Target, a deazaflavin-dependent oxidoreductase of the nitroreductase family: MVKEEADLRQKLNIASEITLSVKGRKSGRDISRPVWFVHEGSTLYLLPVQGSNTNWYKNFQADPTLKISVNNGSETTVKGKPITDSSRVDDVVKKFKSKYGEGDVKKYYPKTDVAVEVPL

Starting nanobody (VHH): QVQLVESGGGLVQPGGSLRLSCAASGFHVSDSRQTWVRQAPGKGPEWIAVIYSDGKTKRTDSTKGRFTISRDNAKNTLYLQMTSLKPEDTALYYCAKDKGPETPGDYRGPGTQVTVSS

The site combines the target's strand residues R33 and P34, loop residues including S16, W36 and V49, and a largely helical stretch from S98 to Y109. In the starting binder, R33 of CDR1 hydrogen bonds to target S16, lies against Y100 and forms a salt bridge with D104. Y52 of CDR2 covers target K99 to G101. In CDR3, P101 sits among target W36, V49, Y108 and Y109, while the binder's E102 pairs with target R33. Numbering is sequential along each chain and follows no antibody scheme.

Nothing here is measured: all structures and effects on binding are computed. Each variant is made from, and compared with, the best design so far, called the parent.

K97->I with P101->Y, both in CDR3, scores far below the parent. The binder adopts a different pose, in which I97 makes a backbone hydrogen bond to target R33 and Y101 only grazes target R25. The proline's packing against target W36, V49, Y108 and Y109 is gone. Tyrosine may be too large for that hydrophobic patch, although its effect cannot be separated from that of I97.

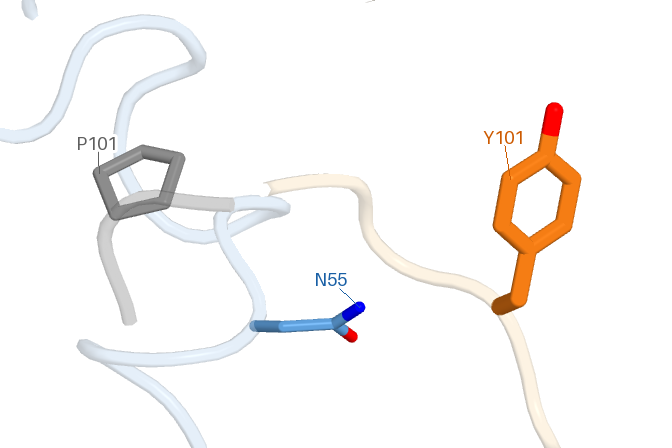
P101->Y near target N55, with the parent laid onto the new pose; in close-ups the old side chain is gray, the new one orange and target residues blue. These views use one predicted model apiece and draw its polar contacts as dashes; a bond that most other predictions lack is treated as absent in the text.

S32->G in CDR1 with S53->R in CDR2 is predicted to bind worse. Both positions make only marginal contact before and after. The pose shifts, bringing binder W47 and V50 against target N71 and I14, but binder D31, R33 and Y52 lose backbone-mediated hydrogen bonds to target K107, D104 and K99, respectively. The cost therefore seems to arise indirectly, from how the loops are seated.

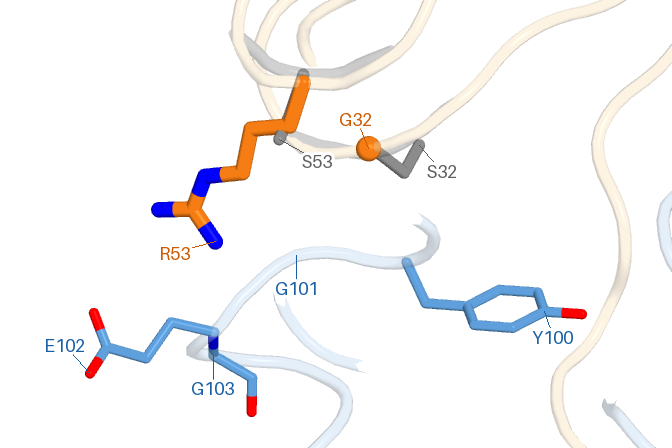
S53->R and S32->G beside target Y100 to G103, with the parent laid onto the new pose.

E102->M in CDR3 is disfavored by the calculation. Methionine keeps the packing against target V49 but cannot reproduce the glutamate's salt bridge with target R33, and the hydrogen bond to target W56 goes too. Binder D31 and R33 also lose backbone hydrogen bonds. The carboxylate appears to supply something that a nonpolar chain of similar length does not.

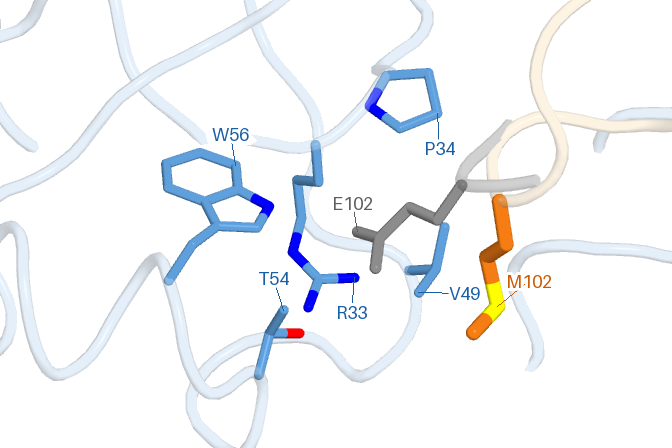
E102->M among target R33, P34, V49, T54 and W56.

D98->M, also in CDR3, is predicted to impair binding. It removes a negative charge close to target D104 and adds packing against target S16, E17, W36 and Y100, both of which look helpful. However, binder R33 loses its hydrogen bonds to target S16 and D104, and binder D31 its bond to K107. The new packing may come at the expense of neighboring polar contacts.

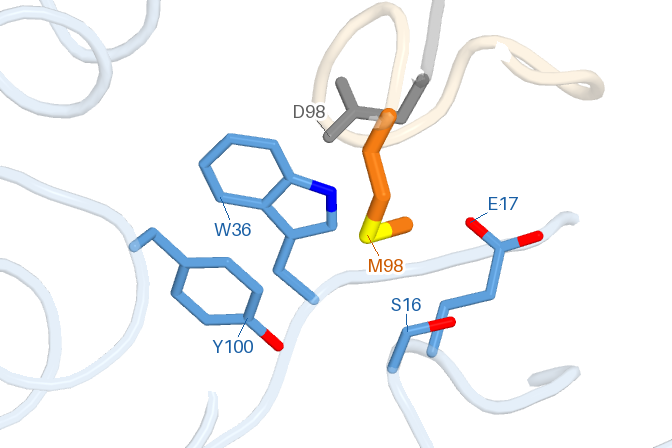
D98->M with target S16, E17, W36 and Y100.

R33->Y in CDR1 with P101->Y in CDR3 is predicted to be highly damaging. The variant cannot be placed reliably on the target, so its contacts are unknown. It replaces both the arginine that pairs with target D104 and the proline in the hydrophobic patch. P101->Y is common to this and the earlier large drop, which casts suspicion on it without isolating it.

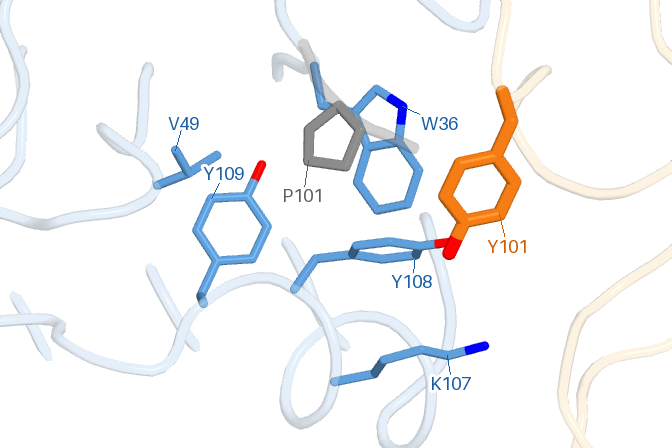
P101->Y near target W36, V49, Y108 and Y109, with the variant laid onto the parent's pose.

Combining S53->K in CDR2 with T103->L in CDR3 gives a variant that scores far below the parent. In the parent, S53 only brushes target G103 and D104, and T103 lies at the edge of target E17 and P34. No dependable pose emerges for the variant, and such light original contacts do not explain the size of the drop.

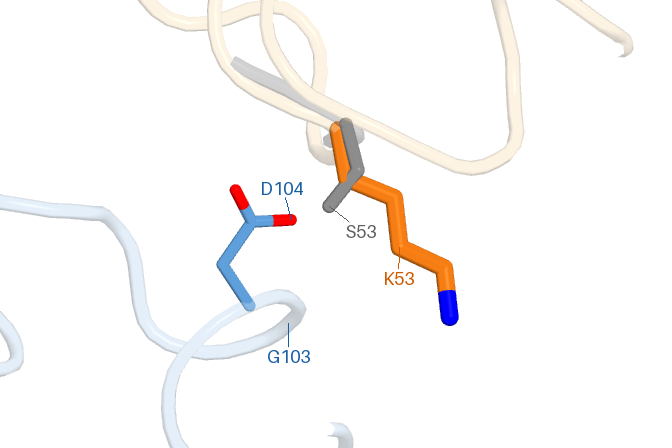
S53->K near target G103 and D104, with the variant laid onto the parent's pose.

D31->I in CDR1 with S53->Y in CDR2 is predicted to bind much worse. D31 makes a backbone hydrogen bond to target K107, whereas I31 has no consistent partner. Y53 gains packing on target G101, but the pose shifts and binder Y52 loses its hold on target Y100 and the K99 backbone. Added bulk at 53 may displace its neighbor, though either mutation could be responsible.

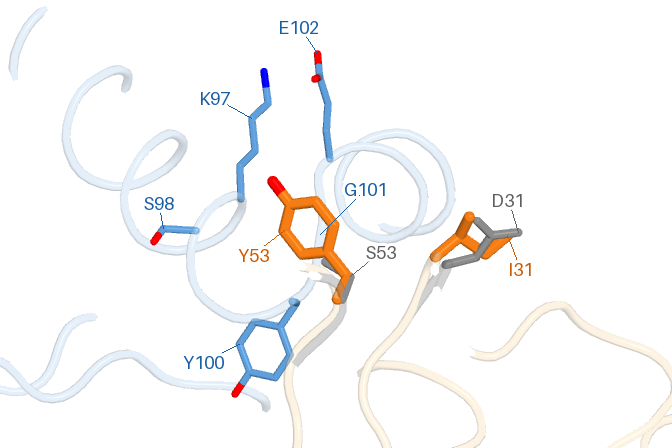
S53->Y and D31->I near target K97, S98 and Y100 to E102, with the parent laid onto the new pose.

S32->K in CDR1 with G105->L in CDR3 is strongly disfavored by the calculation. The serine is in faint contact with target D104 and K107, and the glycine with target E17. The variant's placement is uncertain, so there is no evidence that the lysine pairs with D104. These small residues may help to shape their loops.

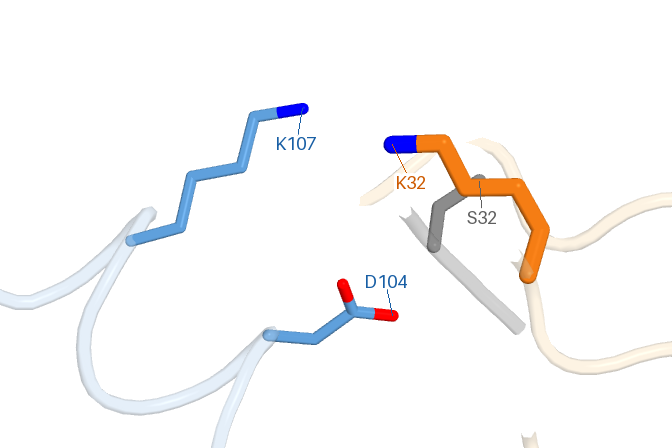
S32->K beside target D104 and K107.

R33->H in CDR1 scores far above the parent and is carried forward. Histidine gives up the salt bridge with target D104 but keeps the hydrogen bond to S16, and its packing extends from target Y100 to S16 and K99. The pose shifts: binder W47 and V50 meet target N71 and I14, Y52 moves onto target S98, and the backbone of binder S53 and D54 bonds to the target backbone at S98 and K99. A compact ring plausibly lets the binder settle across a broader surface, outweighing the hydrogen bonds lost by binder D31 and Y52.

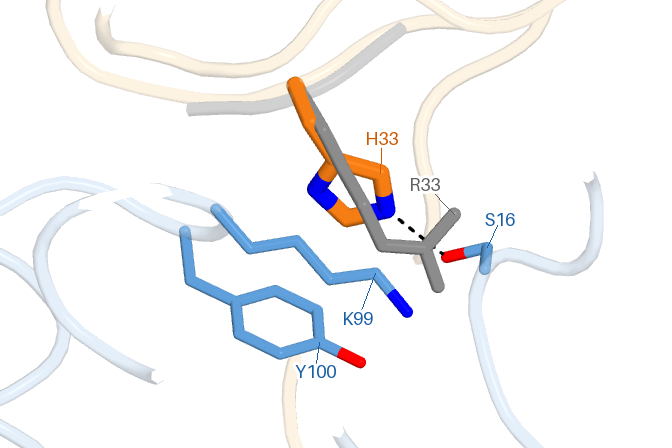
R33->H against target S16, K99 and Y100, with the parent laid onto the new pose.

S53->Q with D54->S, both in CDR2, is predicted to impair binding. In the parent, both residues make backbone hydrogen bonds to the target, and D54 adds packing and a further hydrogen bond at target S98. Q53 instead rests on target G101, S54 has no lasting contact, and binder H33 leaves target K99. Losing the backbone pairing is a likely cause.

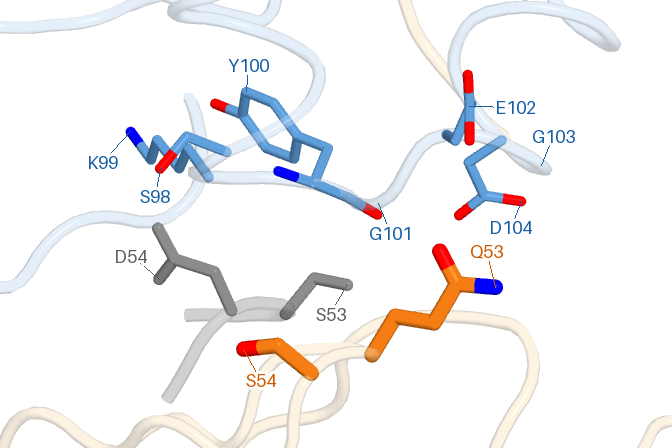
S53->Q and D54->S along target S98 to D104.

D54->P in CDR2 with G100->K in CDR3 scores below the parent. P54 trades the aspartate's bonds to target S98 for packing on G101, and binder S53 also loses its backbone bond to S98. Proline lacks an amide hydrogen and constrains the backbone, which may disrupt this pairing. K100 lies against target Y108, which the glycine scarcely reaches, but gains in CDR3 apparently do not compensate.

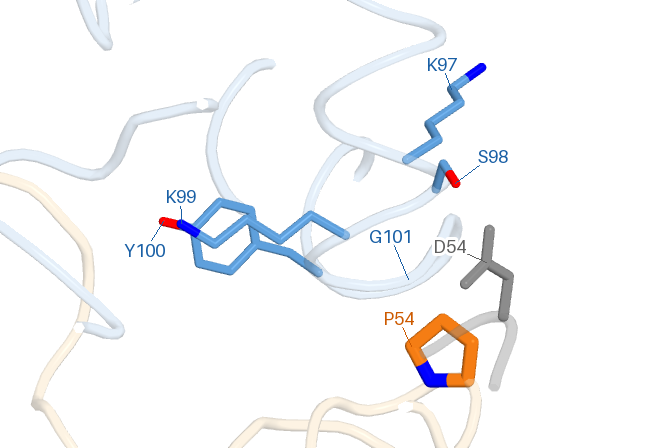
D54->P beside target K97 to G101.

S32->M in CDR1 with P104->I in CDR3 is predicted to be very damaging. M32 remains on the fringe of target Y100 and D104, and I104 sits on target P34 as the proline does. The contacts do not account for the result, which may instead reflect altered loop shape or stiffness.

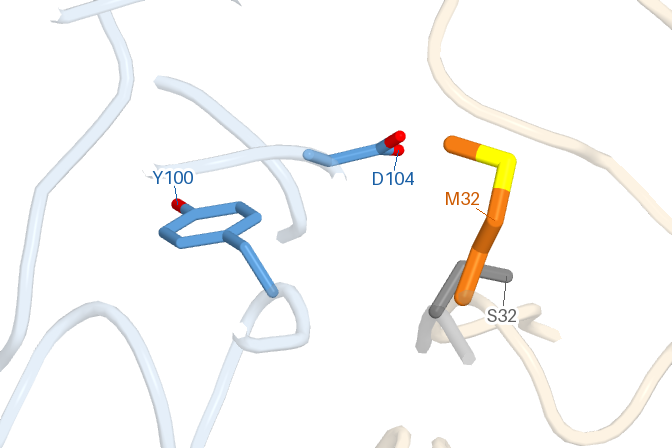
S32->M near target Y100 and D104.

H33->F with Q34->M, both in CDR1, is predicted to improve binding, and this variant becomes the parent. Phenylalanine loses the hydrogen bond to target S16 but retains packing on S16, K99 and Y100 and adds A15. Binder D31 now meets target G101 and bonds to the backbone of target E102 and G103, while binder D54 loses one bond to S98. Position 34 has no regular contact before or after. Fuller nonpolar packing at 33 is a plausible explanation, but M34 could contribute from within the fold.

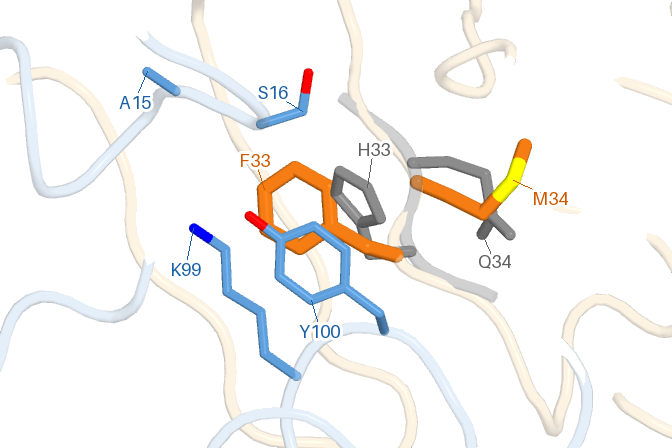
H33->F and Q34->M with target A15, S16, K99 and Y100.

Y52->G in CDR2 with K97->R in CDR3 is predicted to bind far worse. Glycine removes the ring that covers target S98 and K99. Arginine, though still positive, does not keep the lysine's salt bridge with target D104. The pose shifts, binder D31 loses its contacts with target G101 to G103, and binder D106 approaches the like-charged target E17. Either mutation may have removed an anchor.

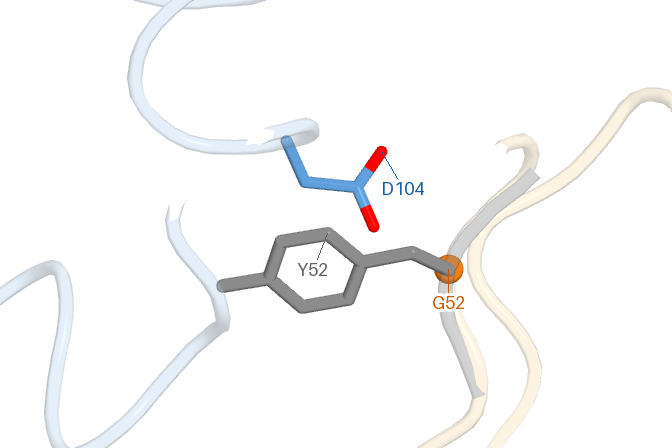
Y52->G with target D104, the parent being laid onto the new pose.

V50->Y in CDR2 is disfavored by the calculation. Tyrosine preserves the valine's contact with target I14 and adds both packing on target N13 and a hydrogen bond to its backbone. These added contacts leave the decline unexplained, although the larger ring may fit with some strain.

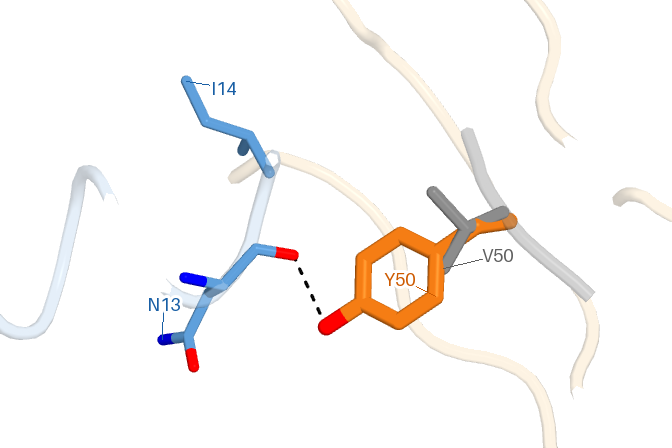
V50->Y against target N13 and I14.

F33->E in CDR1 scores far below the parent, and the variant has no reliable pose. The mutation removes the ring that fills the space among target A15, S16, K99 and Y100. Burying a carboxylate there would probably be costly, particularly with target D104 nearby.

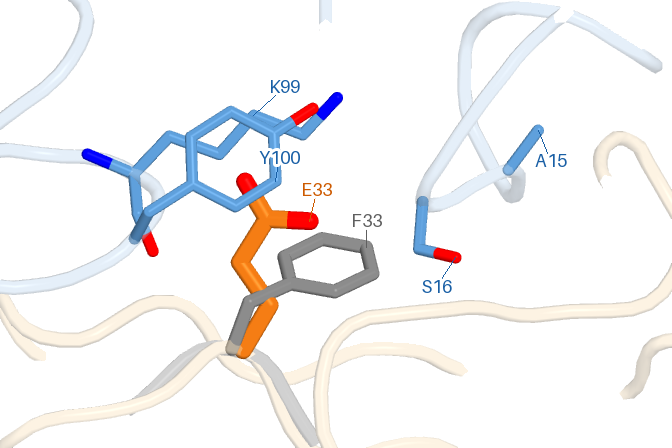
F33->E among target A15, S16, K99 and Y100, with the variant laid onto the parent's pose.

The best design carries R33->F, reached through histidine, and Q34->M. It scores far above the start, and its interface is predicted with confidence.

Final sequence: QVQLVESGGGLVQPGGSLRLSCAASGFHVSDSFMTWVRQAPGKGPEWIAVIYSDGKTKRTDSTKGRFTISRDNAKNTLYLQMTSLKPEDTALYYCAKDKGPETPGDYRGPGTQVTVSS

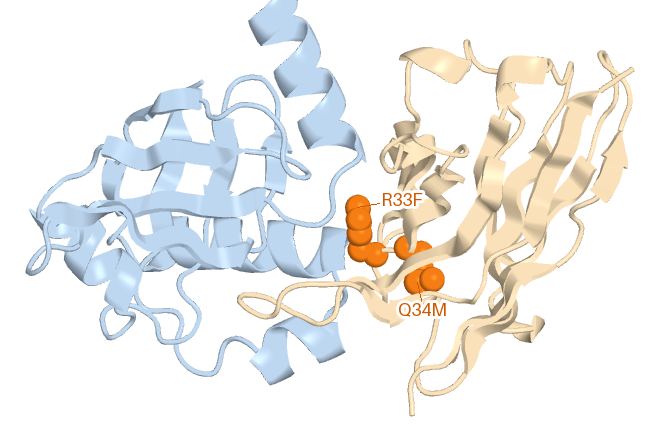
The final complex, with the target pale blue, the binder pale orange and the changed side chains, F33 and M34, as orange spheres.

Against this target, the predictions favor a compact aromatic ring at binder position 33, facing target A15, S16, K99 and Y100. Histidine alone scores far above arginine, and phenylalanine accompanied by M34 scores higher still. Glutamate is strongly disfavored, while tyrosine, seen only with P101->Y, cannot be judged separately. In CDR2, they favor a modest hydrophobic V50 on target I14, an aromatic Y52 over target S98 and K99, and short, polar S53 and D54 pairing with the target backbone. Binder D31 bonds to target E102 and G103, and framework W47, T60 and D61 extend the interface to target I14, N71 and Q10.

In CDR3, the favored design pairs K97 with target D104 and E102 with target R33, bonds D98 to target S16 and W36, and sets P101 in the hydrophobic patch and P104 on target P34. The predictions argue against methionine in place of the acids at binder positions 98 and 102, and against tyrosine at 50. Larger residues at 32, 53 and 101 also score lower every time, though always alongside a second mutation. Added packing is a poor guide by itself, especially where it displaces existing polar contacts.